# Designing a minibinder against a Lactobacillus acetyltransferase

A tryptophan, with its broad aromatic ring, was the most distinctive residue of this site on a Lactobacillus acetyltransferase. It sat among short strands and connecting loops, and the starting binder was a 90-residue miniprotein.

Target sequence: MTKSELEKLEAGEWYQVDDPEVANRKLQAATLCQEFNSIPENEPAKQEAKAREIFGSASKNLIVHSRLNVDYGKNIHVGDNFLANYNLTVLDIAPVNIGNDVWIGPNTDIYTVNHPLIA

Starting binder: GPDDGPVPIDPRSQPEPVELERPGEELTLFLNRQPIADGEVRARAALVRRKGGVVDIAAASRTVPADDPEAIAEAVEDVVRRALEDVDAL

Modelled complex:
């Protein structure tokens, strides 16, 4: 039962970034973000629903303002009462785990690194 | 309401964050004390832990009377401790 590279990514394990399934997942995440970023700010219920499609998991009372950009989305896990203000970018090539009651201010970048063999 | 909301993580609206060192990880503490209505202060802490490429973020808050400096100091210590415990549990 050998894990695929995409399964390794979702499990927070070492994976090959150039694997075709991983690359396709990144393109899918970009498409979901484009859809999110087209939702007007006066439609917060639609923003919430789309953000829940993007994140790997989210708990109650999720608020995400436009724009949102992520690498995969599936590595992002947020707890209760998460709020992200304008222009959050999360490069979730490794897991991002967020607990309860966290507010992210505008224009915030959160980046991770994949821990492959480093030259 | 906004005054009762979660702890913000916004470097531009806060004092300089504090970097803490633990072996094998980087830990950044965002700490805020905000006066709120009716003579109270809300102490807030957020911790960002970077460990092995993974990013973990936890927060805690506590409200105490503004005219009690010992309660304020205790609240700050409490929210930092709780945020650290929560980030370590992630």
């Amino acid at each position: 039962m050998t894990k695929s590279e995409l399964e390794k990514l979702e499990a927070g394990e070492w994976y090959q970034v150039d694997d075709p399934e991983v690359a396709n997942r990144k393109l899918q995440a970009a498409t979901l973000c484009q859809e999110f970023n087209s939702i007007p700010e006066n439609e917060p219920a639609k923003q919430e629903a789309k953000a829940r499609e993007i994140f790997g998991s989210a708990s109650k009372n999720l608020i995400v303002h436009s724009r949102l950009n992520v690498d995969y989305g599936k590595n992002i896990h947020v707890g209760d009462n998460f709020l992200a203000n304008y222009n959050l970018t999360v490069l979730d090539i490794a897991p991002v785990n967020i607990g309860n009651d966290v507010w992210i201010g505008p224009n915030t970048d959160i980046y991770t690194v994949n821990h492959p063999l480093i030259a | 309401g906004p005054d009762d909301g979660p702890v913000p993580i916004d470097p531009r609206s806060q004092p300089e964050p504090v970097e803490l060192e633990r072996p094998g990880e980087e830990l950044t503490l965002f700490l805020n004390r905000q006066p709120i209505a009716d003579g109270e202060v809300r102490a807030r802490a957020a911790l960002v832990r970077r460990k092995g490429g993974v990013v973990d973020i936890a927060a805690a808050s506590r409200t105490v009377p503004a005219d009690d400096p010992e309660a304020i100091a205790e609240a700050v210590e409490d929210v930092v401790r709780r945020a650290l415990e929560d980030v370590d549990a992630l």

All structures were computed, and every effect on binding was judged from a model of the interface, without measurement.

The binder's first strand ran alongside the target's Trp103, while its fourth paired with the stretch from Pro95 to Gly99. Each design made replacements in the baseline, the best binder up to that point, and was compared with it.

## Design 1

This design combined p.Val7Ala, p.Val54Leu and p.Ile57Phe. Val7 had formed backbone hydrogen bonds with the target's Asp101 and Trp103, and Val54 had rested on its Pro95. Ile57 had paired with target Asn97 and Gly99 while packing against Ile98 and Val102.

The combination was predicted to be severely damaging. No reliable binding arrangement emerged. Every replacement removed a beta-branched residue, a type that favors strands, which may have weakened the pairing.

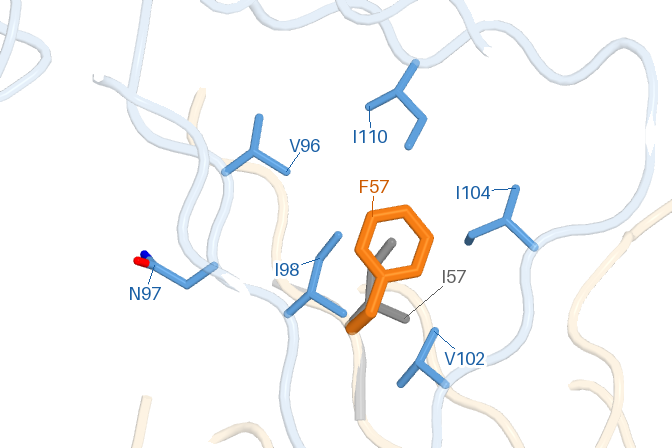
The p.Ile57Phe replacement near target Ile98 and Val102, with the old side chain gray, the new one orange and target residues blue. Dashes in these pictures mark polar contacts in a single prediction; some don't hold up in repeat predictions, and the text doesn't count them.

## Design 2

Here p.Ile57Phe was joined by p.Arg50Glu and p.Leu90Phe. Besides Ile57's strand contacts, this involved Arg50's hydrogen bond to the backbone of target Tyr111 and Leu90's packing on target Asn97 and Gly99.

Again the prediction was severely damaging, and the binder could not be placed with confidence. Glutamate cannot donate arginine's hydrogen bond, and the phenylalanines may have been too bulky.

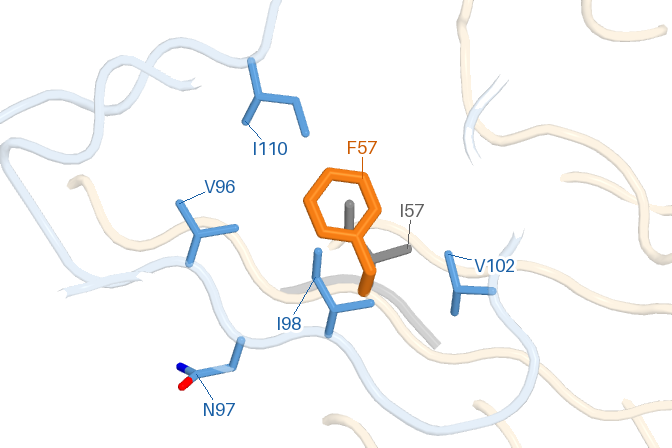
The p.Ile57Phe replacement beside target Val96, Ile98 and Val102.

## Design 3

The replacements were p.Val7Thr, p.Arg12Lys and p.Leu90Val. Val7 had paired with the target's Trp103 strand, Arg12 had hydrogen-bonded to the backbone of target Pro106, and Leu90 had lain against target Asn97 and Gly99.

Though chemically conservative, the set was predicted to be highly damaging. Thr7 and Lys12 made no lasting contact, and Val90 only grazed target Asn97. Preserving shape or charge was apparently not enough.

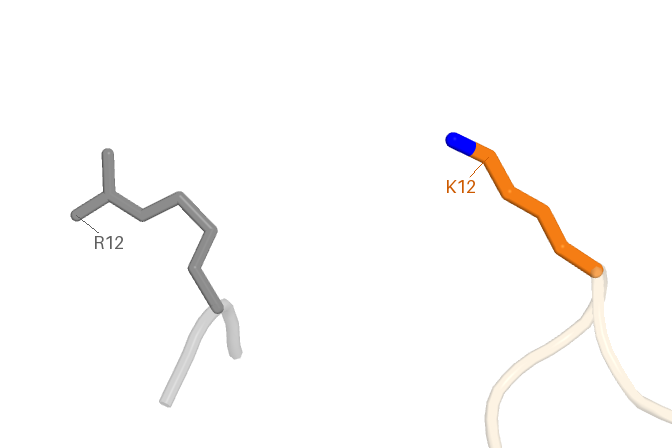
The p.Arg12Lys replacement, with the old binder laid onto the new pose and no target residue near enough to draw.

## Design 4

Neighbors on the fourth strand changed through p.Asp56Ser and p.Ile57Glu. Asp56 had hydrogen-bonded to target Asn97, and Ile57 had packed on target Ile98 and Val102.

This pair was predicted to be very damaging, leaving no dependable model of the complex. Placing a carboxylate among hydrocarbon side chains probably cost hydration without compensation, and serine may have been too short to reach the asparagine.

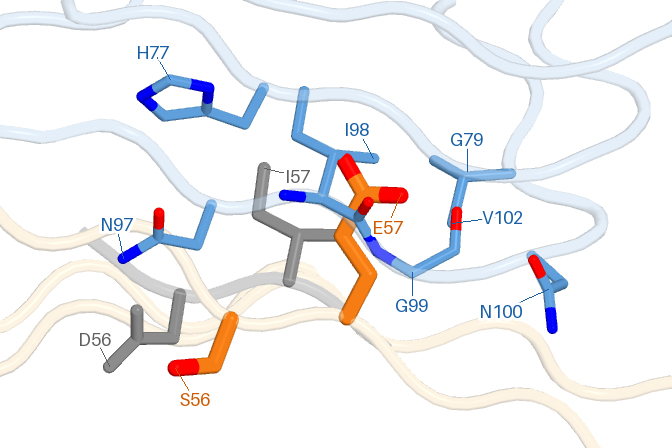
The p.Ile57Glu and p.Asp56Ser replacements near target Asn97, Ile98 and Val102, with the variant laid onto the earlier pose.

## Design 5

With p.Arg12Glu and p.Arg50Ile, the binder gave up arginines that had hydrogen-bonded to the backbone of target Pro106 and Tyr111, respectively.

The change was predicted to be damaging. Neither new residue held a consistent contact. Backbone carbonyls need hydrogen-bond donors, which these side chains lack, a plausible reason for the decline.

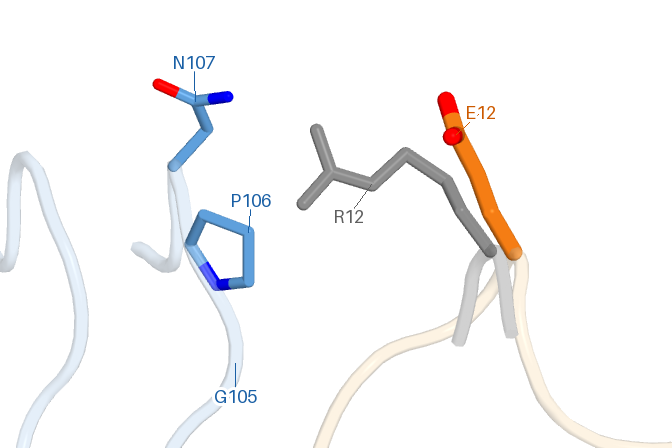
The p.Arg12Glu replacement near target Gly105, Pro106 and Asn107.

## Design 6

Next came p.Gly53Asp and p.Val55Met. Loop residue Gly53 had brushed target Ala94, Thr112 and Val113. Val55 had paired with target Pro95 and Asn97 and packed on Ile110 and Thr112.

The predicted effect was damaging. Asp53 made only glancing contacts, while Met55 kept the pairing but lost target Thr112. The binder also lost its hold on target Gly105 and its Ile57 packing on Val102, suggesting that the disturbance spread across both strands.

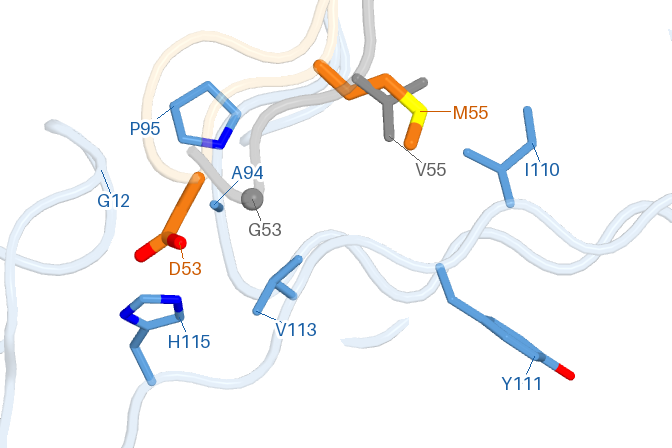
The p.Val55Met and p.Gly53Asp replacements among target Ala94, Pro95, Ile110 and Val113.

## Design 7

This design carried p.Arg50Trp and p.Leu90Thr, at residues that had bonded to target Tyr111 and packed on target Asn97 and Gly99, respectively.

Together they were predicted to be strongly damaging. Trp50 merely skimmed target Tyr111 and Val113, and Thr90 lost steady contact, although Val55 gained packing on target Val96. A rigid ring seemed a poor substitute for arginine's flexible reach, and threonine for leucine's nonpolar surface.

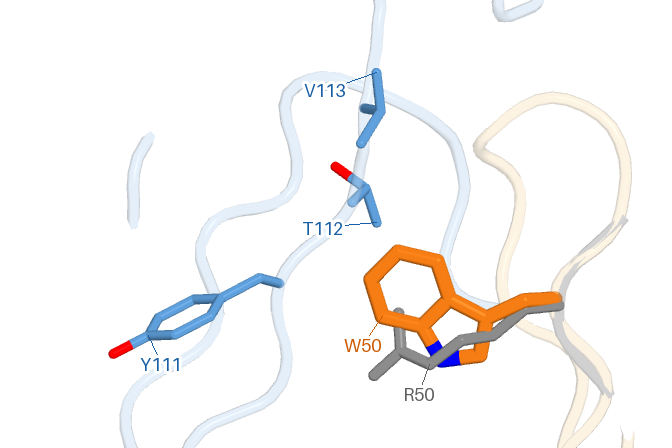
The p.Arg50Trp replacement beside target Tyr111, Thr112 and Val113.

## Design 8

The replacements p.Pro8Ser and p.Ala59Arg altered lightly engaged strand positions. Pro8 had grazed target Trp103, and Ala59 had skimmed target Asn100, Asp101 and Val102.

The pair was predicted to be damaging. Ser8 remained marginal, but Arg59 bonded to target Asp101's backbone and packed on Asp101 and Val102. Binder Gly53 gained a backbone bond to target Val113, while Asp10 lost target Gly105. These mostly added contacts did not explain the outcome.

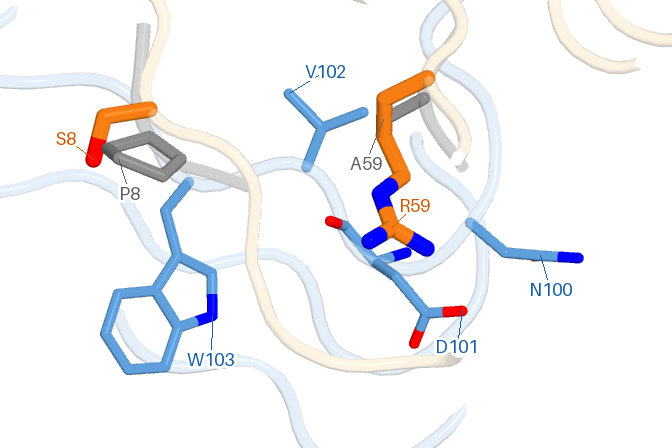
The p.Ala59Arg and p.Pro8Ser replacements near target Asp101, Val102 and Trp103.

## Design 9

Here p.Val55Asp, p.Ala59Asn and p.Leu90Val came together. Val55 had packed on target Ile110 and Thr112, Ala59 had lightly met the target's Asn100 turn, and Leu90 had covered target Asn97 and Gly99.

A severely damaging effect was predicted, with no credible docked structure. Aspartate was a likely contributor, since it favors strands poorly and brought charge to a largely nonpolar contact.

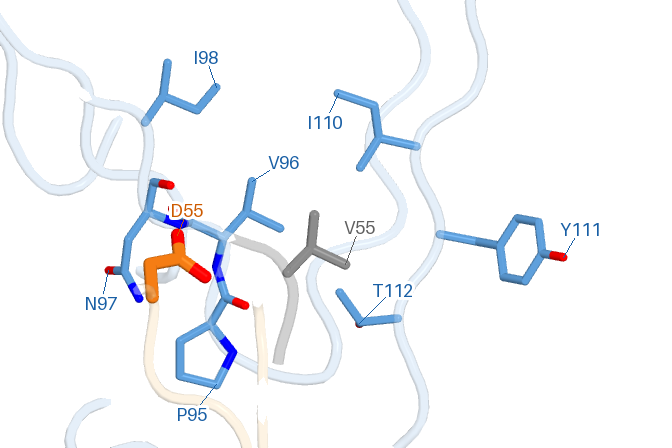
The p.Val55Asp replacement near target Pro95, Ile110 and Thr112, with the variant laid onto the earlier pose.

## Design 10

This design paired p.Ile9Asp with p.Ala59Pro. Ile9 had formed backbone bonds with target Trp103 and Gly105 and packed on Ile104, whereas Ala59 had scarcely reached the target.

The result was predicted to be highly damaging, and the binder's placement became uncertain. Aspartate removed a hydrophobic side chain, and proline, lacking a backbone amide hydrogen, could have disrupted the fourth strand.

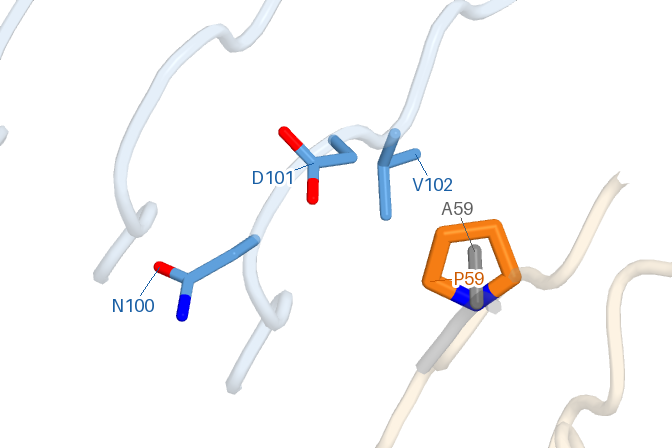
The p.Ala59Pro replacement beside target Asn100, Asp101 and Val102.

## Design 11

The replacements were p.Arg50Met and p.Ile57Gln. Arg50 had bonded to target Tyr111, and Ile57 had nestled against target Ile98 and Val102.

They were predicted to be very damaging, with no trustworthy pose. Aromatic, charged and neutral polar residues at binder position 57 had now all accompanied this outcome. That suggested a need for isoleucine's shape and hydrophobicity, although the position never changed alone.

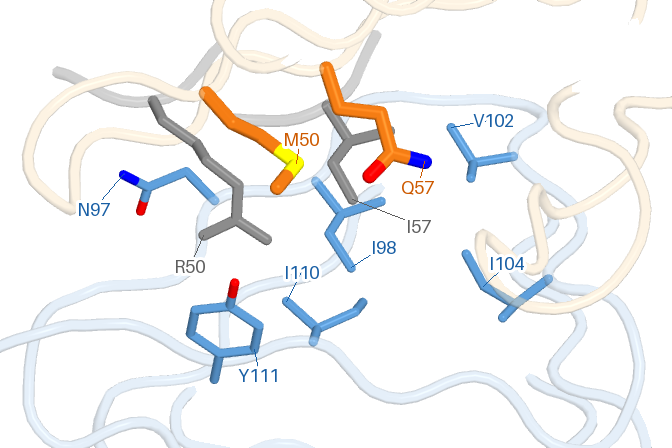
The p.Ile57Gln and p.Arg50Met replacements near target Ile98, Val102 and Tyr111, with the variant laid onto the earlier pose.

## Design 12

Loop positions changed through p.Pro6Ile and p.Gly52Asn. Pro6 had packed on target Trp103, while Gly52 had made no regular contact.

This pair was predicted to be advantageous, and both replacements entered the baseline. The binder shifted: Ile6 had no steady partner, Asn52 brushed target His115, and Ile9 and Asp10 lost target Gly105. The contacts offered no clear reason for the gain.

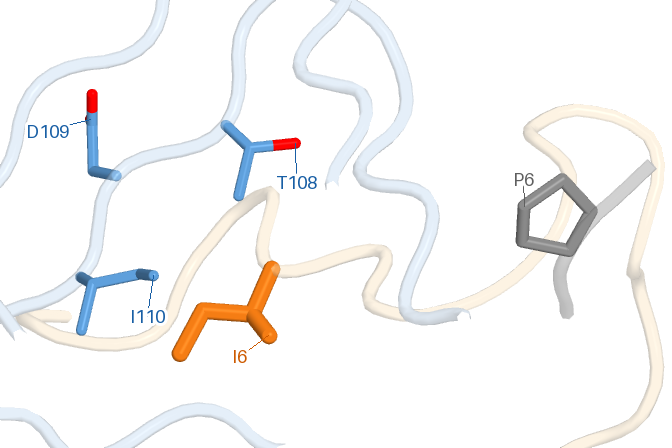
The p.Pro6Ile replacement near target Thr108, Asp109 and Ile110, with the old binder laid onto the new pose.

## Design 13

The reversion p.Ile6Pro accompanied p.Pro8Leu and p.Val54Ser. Ile6 had lacked a stable contact, Pro8 had grazed target Trp103, and Val54 had rested on target Pro95.

The combination was predicted to be advantageous and became the baseline. The pose moved again, with Pro6 and Leu8 both packing on target Trp103 and Ser54 retaining Pro95. Val7 paired with target Asp101, and Ile9 and Asp10 regained target Gly105. Better coverage of the aromatic ring plausibly helped, though no replacement was isolated.

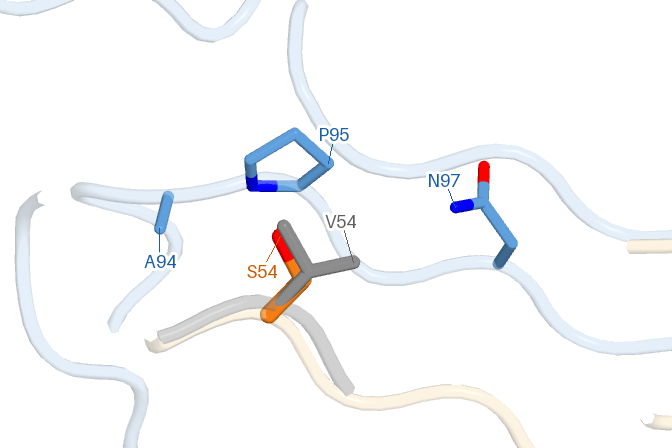
The p.Val54Ser replacement beside target Ala94, Pro95 and Asn97.

## Design 14

This design introduced p.Leu8Gly, p.Ile9Met and p.Asn52Glu. Leu8 had packed on target Trp103. Ile9 had paired with target Trp103 and Gly105 and packed on Val102 and Ile104, while Asn52 had no steady partner by this stage.

The set was predicted to be damaging. Gly8 lost contact, Met9 kept only target Ile104, and Glu52 brushed target Val113. Greater flexibility probably loosened the first strand.

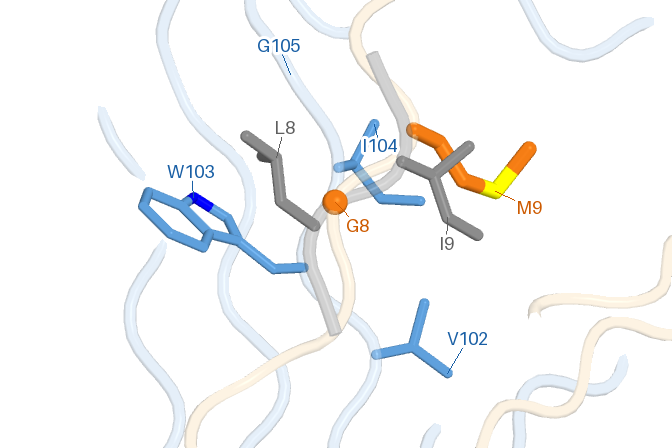
The p.Ile9Met and p.Leu8Gly replacements along target Val102, Trp103, Ile104 and Gly105.

## Design 15

The replacements p.Gln14Met and p.Arg44Glu lay in a loop and the third strand, respectively. Neither old residue had consistently touched the target.

The pair was predicted to be advantageous and was carried into the baseline. The new residues also stayed clear of the interface, and Ile9 lost its packing on target Ile104. Any benefit was presumably indirect, as the contacts did not account for it.

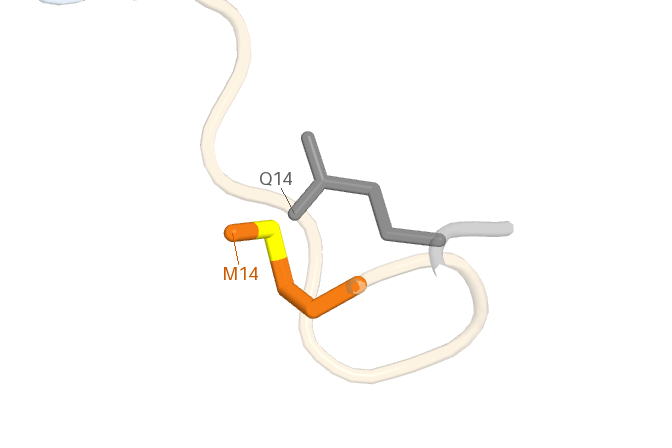
The p.Gln14Met replacement, with no target residue close enough to draw.

## Design 16

Charges arrived through p.Leu8Arg and p.Val55Glu. Leu8 had covered target Trp103, and Val55 had packed on target Ile110 and Thr112.

The prediction was damaging. Arg8 only skimmed the ring, and Glu55 kept its backbone pairing and Ile110 contact but lost Thr112. Arg50's bond to target Tyr111 and Ile57's packing on target Val102 also disappeared. Long, charged side chains apparently fitted these surfaces less well.

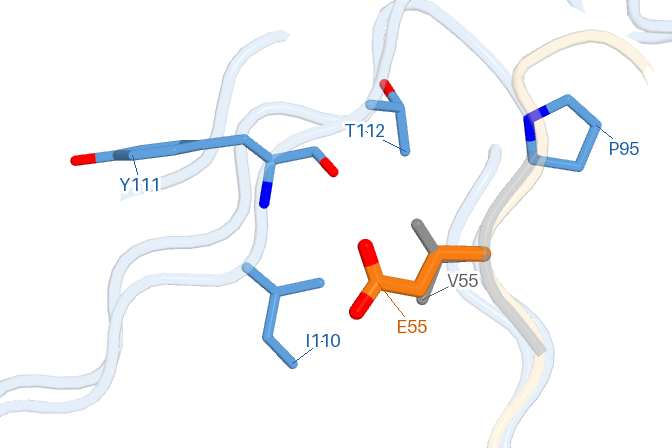
The p.Val55Glu replacement near target Pro95, Ile110 and Thr112.

## Design 17

Here p.Val55Glu was combined with p.Ala59Gln. Val55 had contacted target Pro95, Asn97, Ile110 and Thr112, while Ala59 had grazed target Asn100 and Val102.

This was predicted to be severely damaging. Gln59 bonded to the backbone of target Asn100 and Asp101 and packed on Asp101 and Val102, and Asp56 gained packing on target Asn97. Yet Glu55 again lost target Thr112, and Arg50 again lost target Tyr111. The repetition implicated glutamate, perhaps because it drew the arginine away.

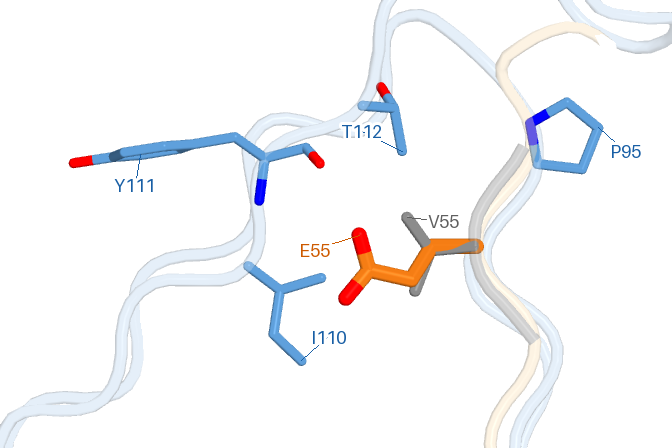
The p.Val55Glu replacement beside target Ile110, Tyr111 and Thr112.

## What the predictions favored

Design 15 was the best overall, with a confidently modelled interface predicted to be far better than the starting one. It retained p.Pro8Leu, p.Gln14Met, p.Arg44Glu, p.Gly52Asn and p.Val54Ser.

Final binder: GPDDGPVLIDPRSMPEPVELERPGEELTLFLNRQPIADGEVRAEAALVRRKNGSVDIAAASRTVPADDPEAIAEAVEDVVRRALEDVDAL

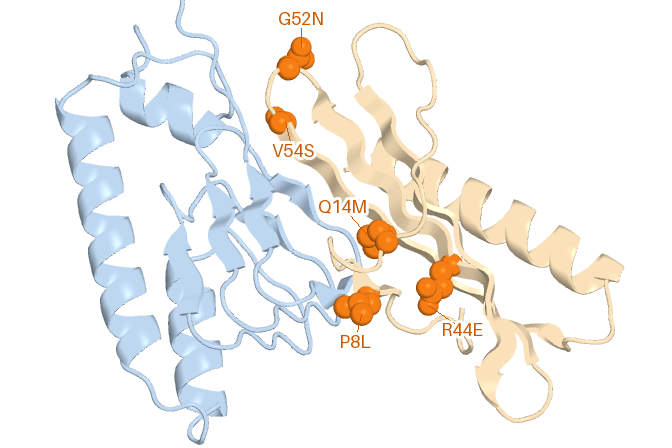
The final complex, with the target pale blue, the binder pale orange and side chains that differ from the start as orange spheres.

The predictions favored backbone pairing through beta-branched hydrophobic residues. Binder Val7 and Ile9 followed the target from Asp101 to Gly105. Val55 and Ile57 followed it from Pro95 to Gly99, with Val55 packing on target Ile110 and Thr112, and Ile57 on Ile98 and Val102.

Around this core, the models favored nonpolar cover for target Trp103 from Pro6 and Leu8, a long donor at position 50 for target Tyr111's backbone, Asp56 as a polar partner for target Asn97, and leucine at position 90. Position 54 accommodated a small polar residue.

Because replacements always came in groups, these preferences remained inferences. The predictions argued against charged or longer side chains at binder position 55, aromatic or polar ones at 57, loss of the branched residues at 7 and 9, and enlargement of Ala59, even where that added contacts.